Biochemist: What are we starting from, and how does it sit? I have an HTH MarR-type domain-containing protein from Bacteroidales and a helical minibinder of 81 residues.

Target: MDNHCIHKVHAIFRAVIEFERALEDTFNMNINELMLLCMLANTESLLAGEIACEMGLTRSNASKVIAALERKGYLKRQTCKHDSRCQRCSITENGRKQMEHINCKSFPTPPDLAAIIAQE

Starting binder: GDSDFEEEFLDLLKRLLRLLKFYDEQNDIEFFFKILRAIRLVIRAMESSDGSEEERKEIIKEVRKFLRKVEKKEDKEEEKD

Predicted complex (target, then binder):
């Protein structure tokens, strides 16, 4: 493996990390939390298993994201009618306000990523 | 060989990055995040010390499938009729 490929991989990785950090600083939410909030804004409700499946997360990681949004007041749980172990997740009023804030912001393309794309 | 996988992963990353910029410009936040996560998956697969050749092939296959779907969506959005 040549040194050029390694440098490109590291440059891409660093640019993605910095971009994610900037989003997290702006919205106080990581990328998974942002994605879940967007999904809940576009759907009436989702089961925890549906969330894990659609996001491509393990059930454990999905549970952590769900809990984080719940702690922030953006997500609420509702017990399913026929199964008390079944939980449906839906967006709260505060979650919708946060989603409106997110939709009003532009997500600038990181300069390092744009440069990498242009070179190749 | 391993050099074949790394060239394949780099190609996937370049295509994903181009799409990331496209969907940012379209304000398609949902697809923007899906592409960002796919980039993260590819990077993780390239840097994993315990990844098997079979596991790497599966990731390449899944990301290629995703890329074909997203690239078709992009083509339709650019068509005028």
């Amino acid at each position: 493996m040549d040194n050029h490929c390694i440098h490109k991989v590291h440059a891409i990785f660093r640019a993605v990390i910095e971009f994610e950090r900037a989003l997290e600083d702006t919205f106080n939410m990581n990328i998974n939390e942002l994605m879940l909030l967007c999904m809940l804004a576009n759907t009436e409700s989702l089961l925890a298993g549906e969330i894990a499946c659609e996001m491509g997360l393990t059930r454990s990681n999905a549970s952590k994201v769900i809990a984080a949004l719940e702690r922030k007041g953006y997500l609420k749980r509702q017990t399913c009618k026929h199964d008390s172990r079944c939980q449906r997740c839906s967006i709260t009023e505060n979650g919708r306000k946060q989603m409106e804030h997110i939709n009003c912001k532009s997500f600038p393309t990181p300069p390092d990523l744009a440069a990498i794309i242009a070179q190749e | 060989g391993d050099s074949d996988f790394e060239e394949e992963f780099l190609d996937l990353l370049k295509r994903l990055l181009r799409l990331l910029k496209f969907y940012d410009e379209q304000n398609d936040i949902e697809f923007f995040f899906k592409i960002l996560r796919a980039i993260r998956l590819v990077i993780r697969a390239m840097e994993s010390s315990d990844g098997s050749e079979e596991e790497r092939k599966e990731i390449i296959k899944e990301v290629r499938k995703f890329l074909r779907k997203v690239e078709k969506k992009e083509d339709k959005e650019e068509e005028k009729d």

Structural biologist: It finds no reliable position on the target, so we cannot say what its residues touch. Every structure and binding effect we discuss is computed, not measured.

Biochemist: Do L13F and R18A, in the binder's first helix, help or hurt?

Structural biologist: Neither, by prediction. Adding a ring and removing a charge leaves the placement uncertain, and the starting design remains the parent sequence.

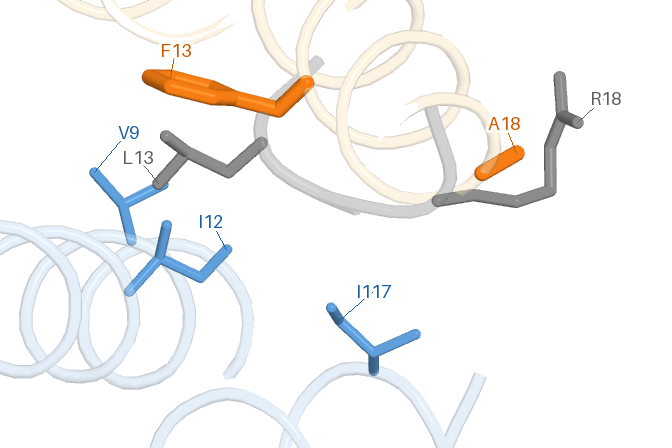
L13F and R18A near target Val9, Ile12 and Ile117, with old side chains gray, new ones orange and target residues blue. In every panel, a dashed line is a polar contact in that particular model; the discussion ignores those that don't recur across predictions.

Biochemist: Which way does M46L, in the second helix, move binding?

Structural biologist: The model shows no real shift. One hydrophobic side chain replaces another, and the binder still does not settle.

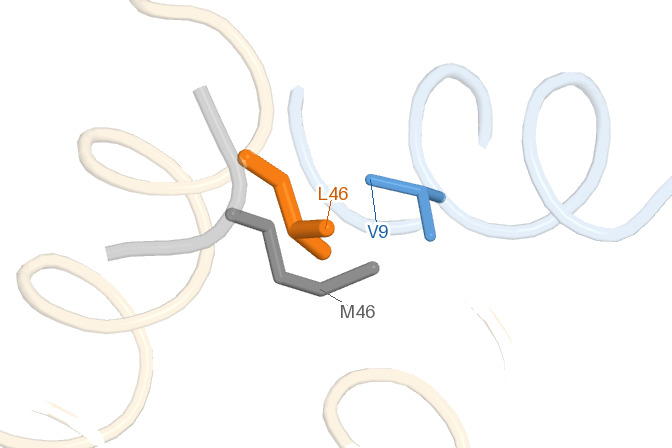
M46L beside target Val9.

Biochemist: Does E6D in the first helix, with F33R in the second, disrupt association?

Structural biologist: Yes, predicted binding falls. Trading an aromatic ring for a charge may be costly, but no dependable contacts support that.

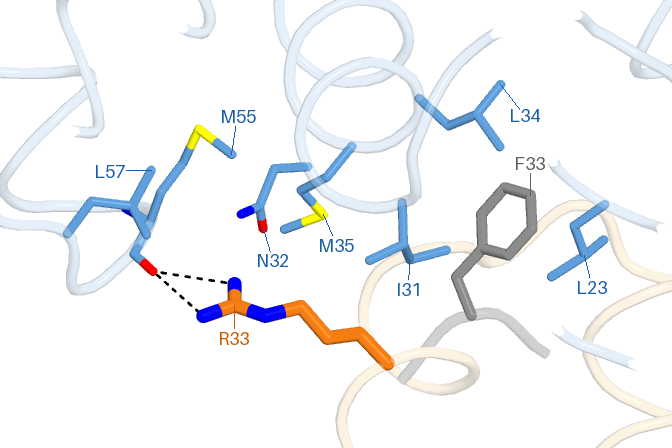
F33R with target Leu23, Ile31, Leu34 and Met35.

Biochemist: Is the first-helix mutant L10F stronger or weaker than the parent sequence?

Structural biologist: It is predicted to be about on par. The larger side chain brings no defined interface.

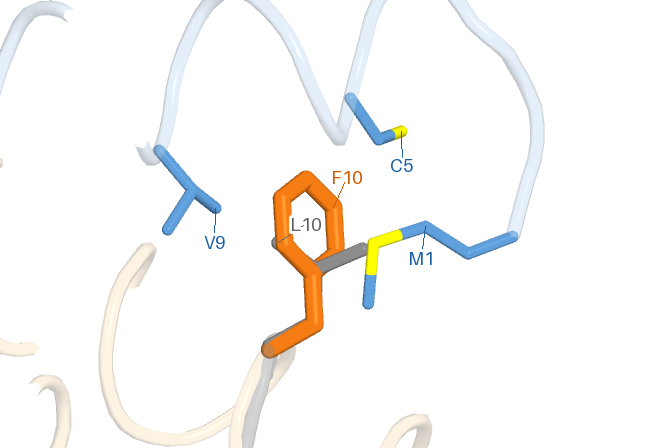
L10F near target Met1, Cys5 and Val9, with the old binder laid onto the new pose.

Biochemist: Is E6R with R37H worth synthesizing for tighter binding?

Structural biologist: Probably not; computed binding looks unchanged. Reversing a first-helix charge and largely removing a second-helix one leaves the docking unresolved.

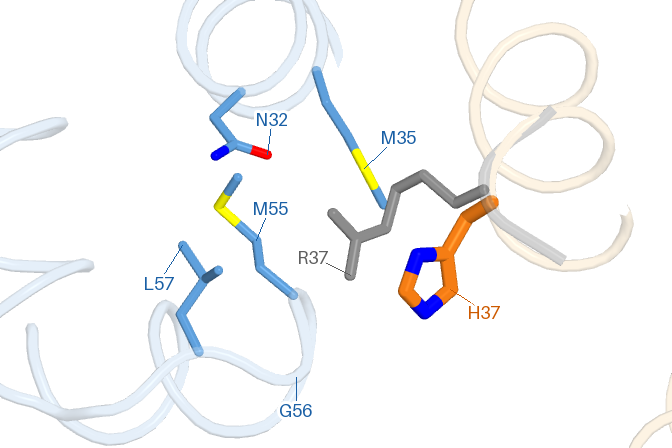
R37H with target Asn32, Met35 and Met55.

Biochemist: Would R18W, K34I and R37S be a step backward?

Structural biologist: Yes, modelled binding worsens. Three positive charges go at once, and without a trustworthy complex I cannot single one out.

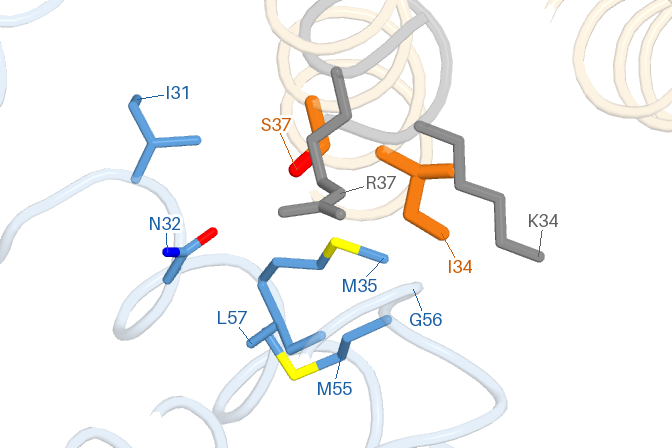
R37S and K34I with target Ile31, Met35 and Met55.

Biochemist: Do F32V, L36F and R37K, all in the second helix, help or hurt?

Structural biologist: Neither, in the prediction. Redistributing hydrophobic bulk while keeping the charge yields no clear binding mode.

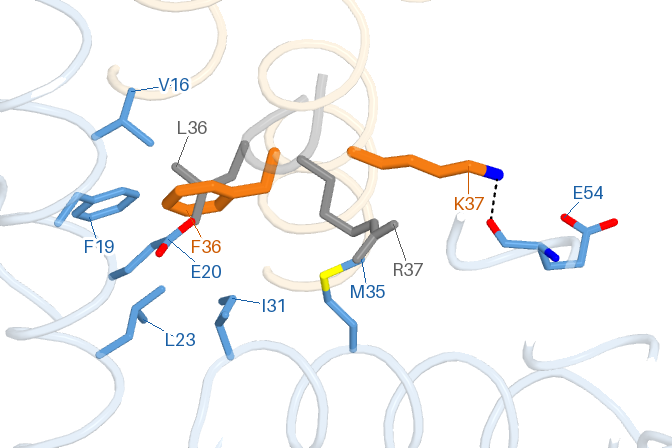
L36F and R37K with target Val16, Phe19 and Met35.

Biochemist: In which direction does K21V, in the first helix, take binding?

Structural biologist: Computed binding stays level. A small hydrophobic group replaces the charge without anchoring the binder.

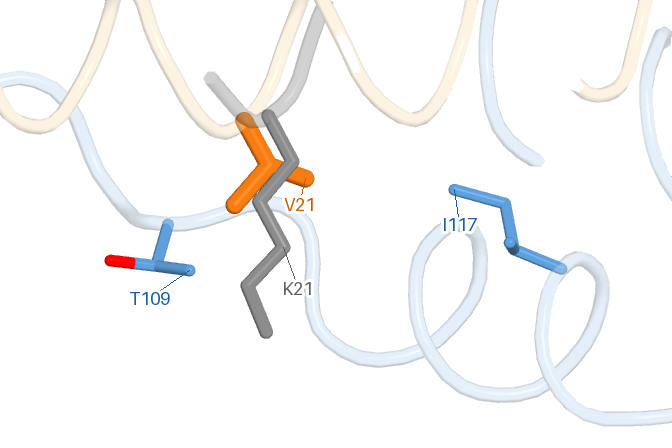
K21V near target Thr109 and Ile117.

Biochemist: Do D24E, E30D and F33L disrupt association?

Structural biologist: No, it looks unaffected in the model. Two acids change length and a second-helix ring becomes leucine, with placement still doubtful.

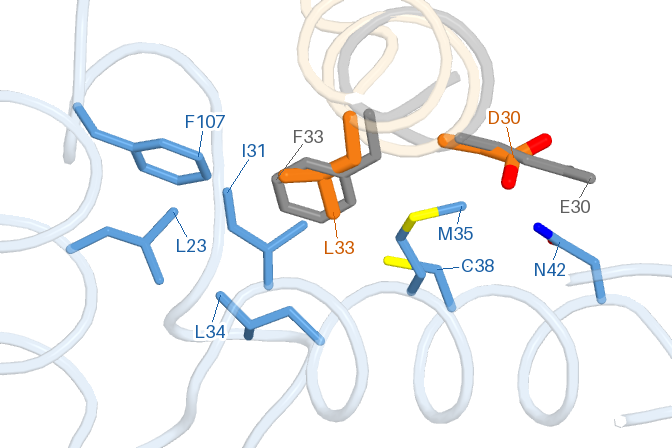
F33L and E30D with target Leu34, Met35, Cys38 and Asn42.

Biochemist: Is the mutant with I29P, R40K and I43A, along the second helix, stronger or weaker?

Structural biologist: Stronger, by prediction, and it becomes the parent sequence, now with a credible pose. Pro29 rests against target Cys38 and Ile102, and Ala43 against target Phe13. Lys40 lies along target Val16 and Ile17 and forms a salt bridge with Glu20. Proline often suits the start of a helix, and alanine may allow a closer approach, but the three share the credit.

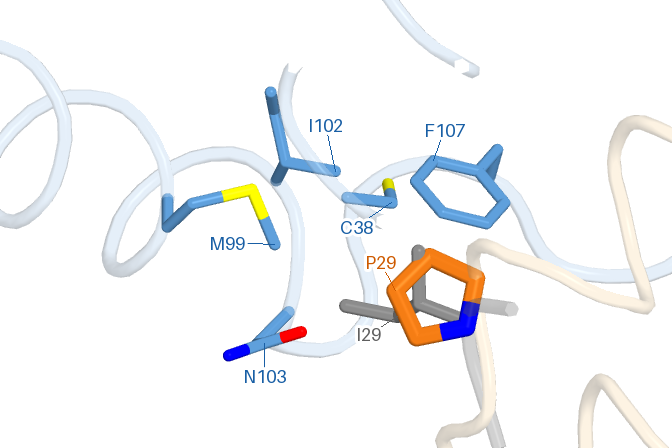
I29P with target Cys38, Ile102 and Phe107.

Biochemist: Binder Arg37 now touches target Met35 and hydrogen-bonds to Asn32 and the Met55 backbone. Is R37H alone worth making?

Structural biologist: No, it is expected to bind worse. Histidine keeps only the Met35 contact, probably lacking the reach for those hydrogen bonds. Binder Leu36 also loses target Val16, and binder Lys40 loses target Ile17.

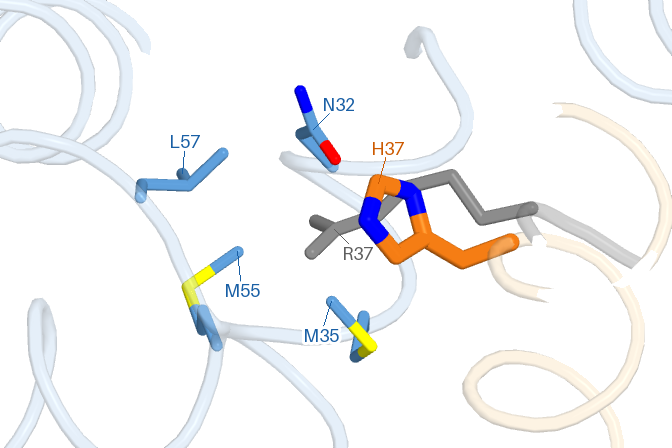
R37H with target Asn32, Met35 and Met55.

Biochemist: Binder Glu6 touches target Met1 and hydrogen-bonds to its backbone, binder Leu36 meets target Val16 and Phe19, and third-helix Glu55 has no lasting partner. Would E6Q, L36I and E55D set us back?

Structural biologist: Yes, predicted binding worsens. Gln6 only grazes Met1, Ile36 trades Val16 for target Ile31, and Asp55 stays unengaged. Binder Asp24 also loses target Pro108 and Thr109. The lost Met1 bond or isoleucine's different branching could be responsible.

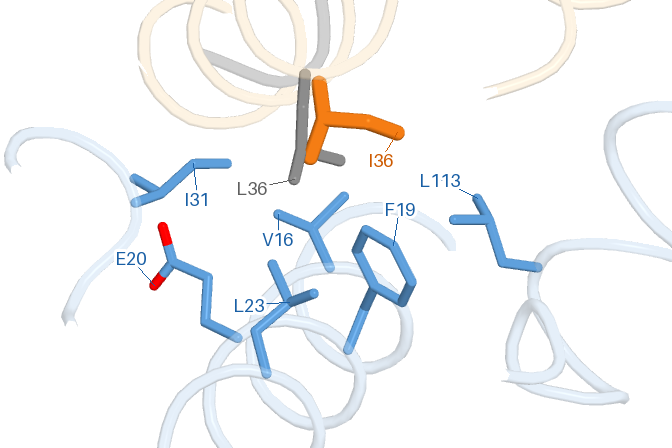
L36I with target Val16, Phe19 and Ile31.

Biochemist: Binder Leu17, in the first helix, leans on target Ile117. Does L17P help or hurt?

Structural biologist: It hurts, according to the model. Proline hardly reaches Ile117, and binder Lys14 loses its salt bridge to target Glu120. A mid-helix proline lacks a backbone hydrogen-bond donor and probably distorts the helix.

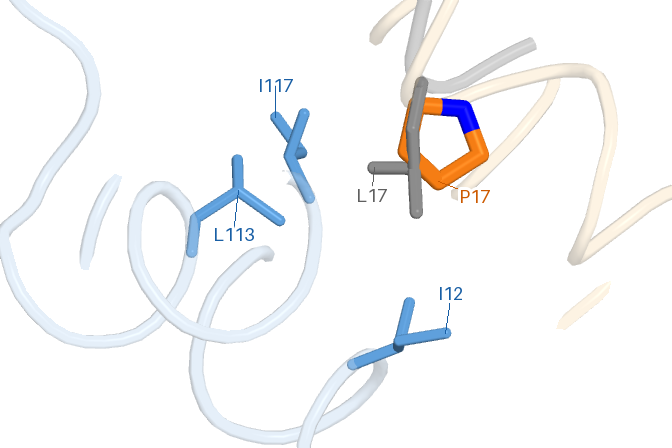
L17P with target Ile12, Leu113 and Ile117.

Biochemist: Binder Phe33 contacts target Leu23, Ile31, Leu34, Met35, Cys38, Ile102 and Phe107. Which way does F33L alone move binding?

Structural biologist: Sharply upward in the prediction, giving a new parent sequence. Leucine keeps just Leu34, Met35 and Phe107. Binder Lys40 gains target Phe13, while the Lys14 salt bridge and Arg37's bond to target Asn32 are absent. The contacts alone do not explain the gain; perhaps a smaller side chain seats the helix better. This mutation showed no benefit alongside D24E and E30D on the starting design, so context seems to matter.

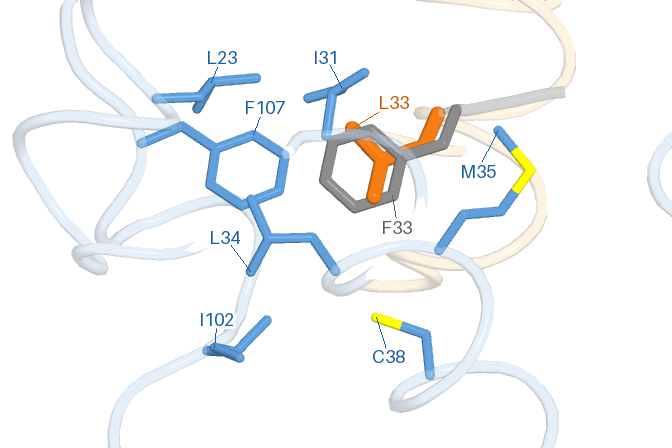
F33L with target Leu23, Leu34, Met35 and Phe107.

Biochemist: Binder Leu20 brushes target Leu113, Leu33 sits in that hydrophobic patch, and Arg37 holds target Met35 and Met55. Do L20V, L33W and R37I disrupt association?

Structural biologist: Yes, severely in the model, and no reliable pose survives. Tryptophan may overfill the patch, and isoleucine cannot replace arginine's hydrogen bond, but the three effects are inseparable.

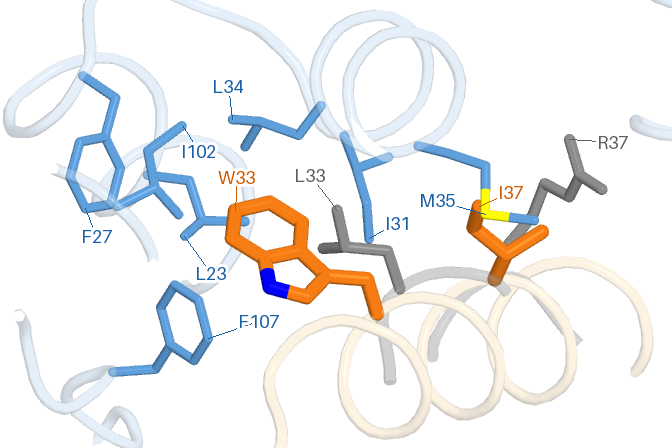
L33W and R37I with target Ile31, Leu34, Met35 and Phe107.

Biochemist: Binder Leu13 touches target Ile12. Is the L13M mutant stronger or weaker?

Structural biologist: Weaker, as computed. Methionine still meets Ile12, but binder Leu17 loses target Ile117, suggesting a small shift in the first helix.

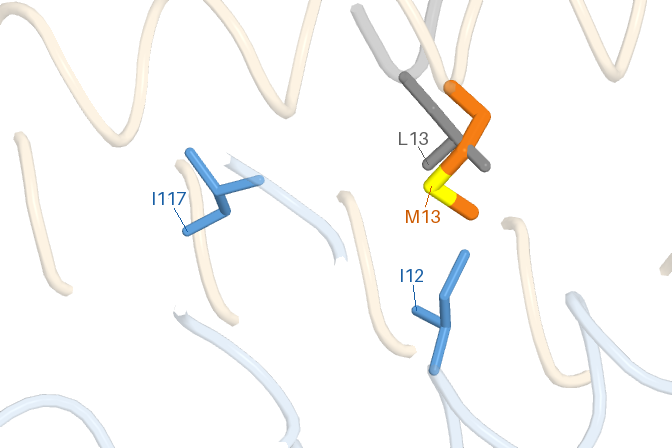
L13M with target Ile12 and Ile117.

Biochemist: Binder Ala43 sits against target Phe13. Is A43L worth synthesizing?

Structural biologist: No, it is predicted to bind far worse. Leucine adds target Val9 and Ile12, yet binder Leu17 loses target Ile117, binder Lys40 loses target Phe13, and binder Glu47 loses its hydrogen bond to target His10. The bulk probably wedges the surfaces apart, which fits the earlier gain when alanine replaced isoleucine.

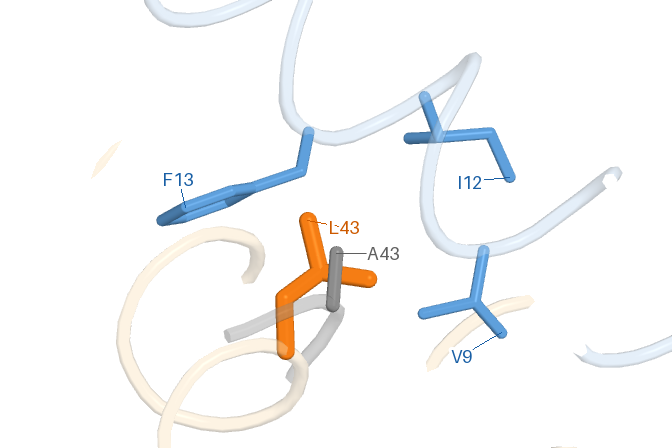
A43L with target Val9, Ile12 and Phe13.

Biochemist: Binder Ile39 skims target Ile12 and Val16, and binder Arg44 lies on target Phe13. Would I39T with R44K be a step backward?

Structural biologist: No, the prediction is more like standing still, so the parent sequence stays. Both replacements keep those contacts. The first helix picks up contacts with target Ile116 and Ile117 while binder Leu33 loses target Phe107, perhaps an even trade.

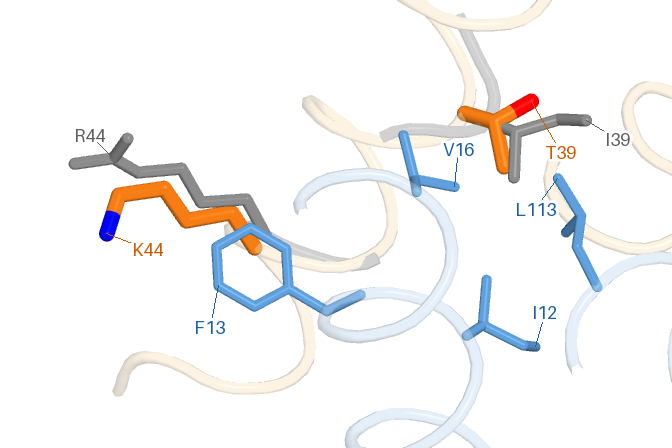
I39T and R44K with target Ile12, Phe13 and Val16.

Biochemist: Neither binder Asp24, in the first helix, nor terminal Asp81 has a persistent target contact. Do D24K and D81Q help or hurt?

Structural biologist: They help, by prediction, and both are kept. Lys24 hydrogen-bonds to the backbone of target Cys104, Lys105 and Phe107, and lies against the latter two. Binder Asn27 gains target Lys105, though binder Leu33 loses target Phe107. Gln81 stays unengaged, so Lys24 is the likelier cause, although it is never tried alone. Its amine can donate hydrogen bonds to backbone carbonyls, which aspartate cannot.

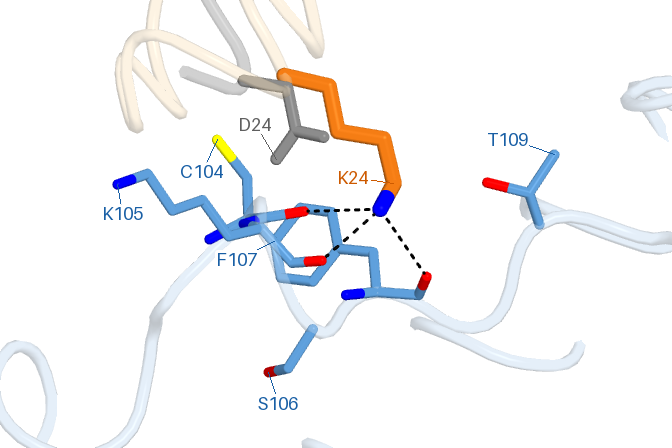
D24K with target Cys104, Lys105 and Phe107.

Biochemist: Which design is best overall?

Structural biologist: That mutant, carrying D24K, I29P, F33L, R40K, I43A and D81Q. It has a confident modelled interface and is predicted to bind far better than the start.

Final binder: GDSDFEEEFLDLLKRLLRLLKFYKEQNDPEFFLKILRAIKLVARAMESSDGSEEERKEIIKEVRKFLRKVEKKEDKEEEKQ

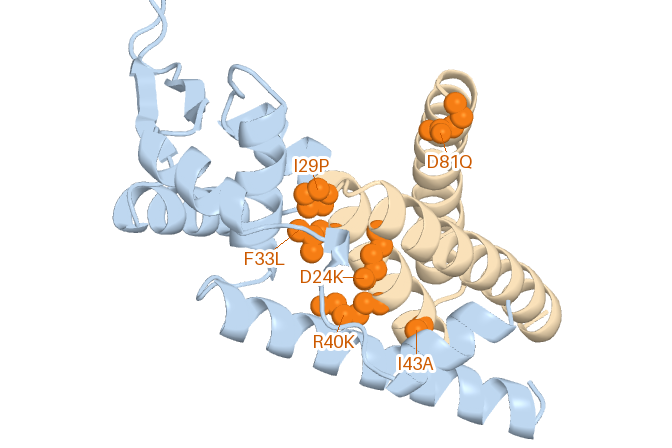
The final complex, with the target pale blue, the binder pale orange and side chains that differ from the start as orange spheres.

Biochemist: So what does this target want from a binder?

Structural biologist: The predictions favor a closely seated second helix with modest hydrophobic side chains: Leu33 against target Ile31, Leu34 and Met35, Leu36 against target Val16 and Phe19, and little Ala43 against target Phe13. Binder Pro29 and Phe32 extend that surface toward target Cys104, while Leu13 and Leu17 add support at target Ile12 and Ile117.

Around that core, they favor long, positively charged side chains: Arg37 for the target's Met55 backbone, Lys40 for its Glu20 and probably Lys24 for its backbone around Lys105. Binder Lys34 also pairs with target Glu54, though no mutant isolates its contribution.

They argue against extra bulk at binder position 43, a large ring at 33, histidine at 37, methionine at 13 and proline at 17. Fit appears to matter more than how many neighbors one side chain touches.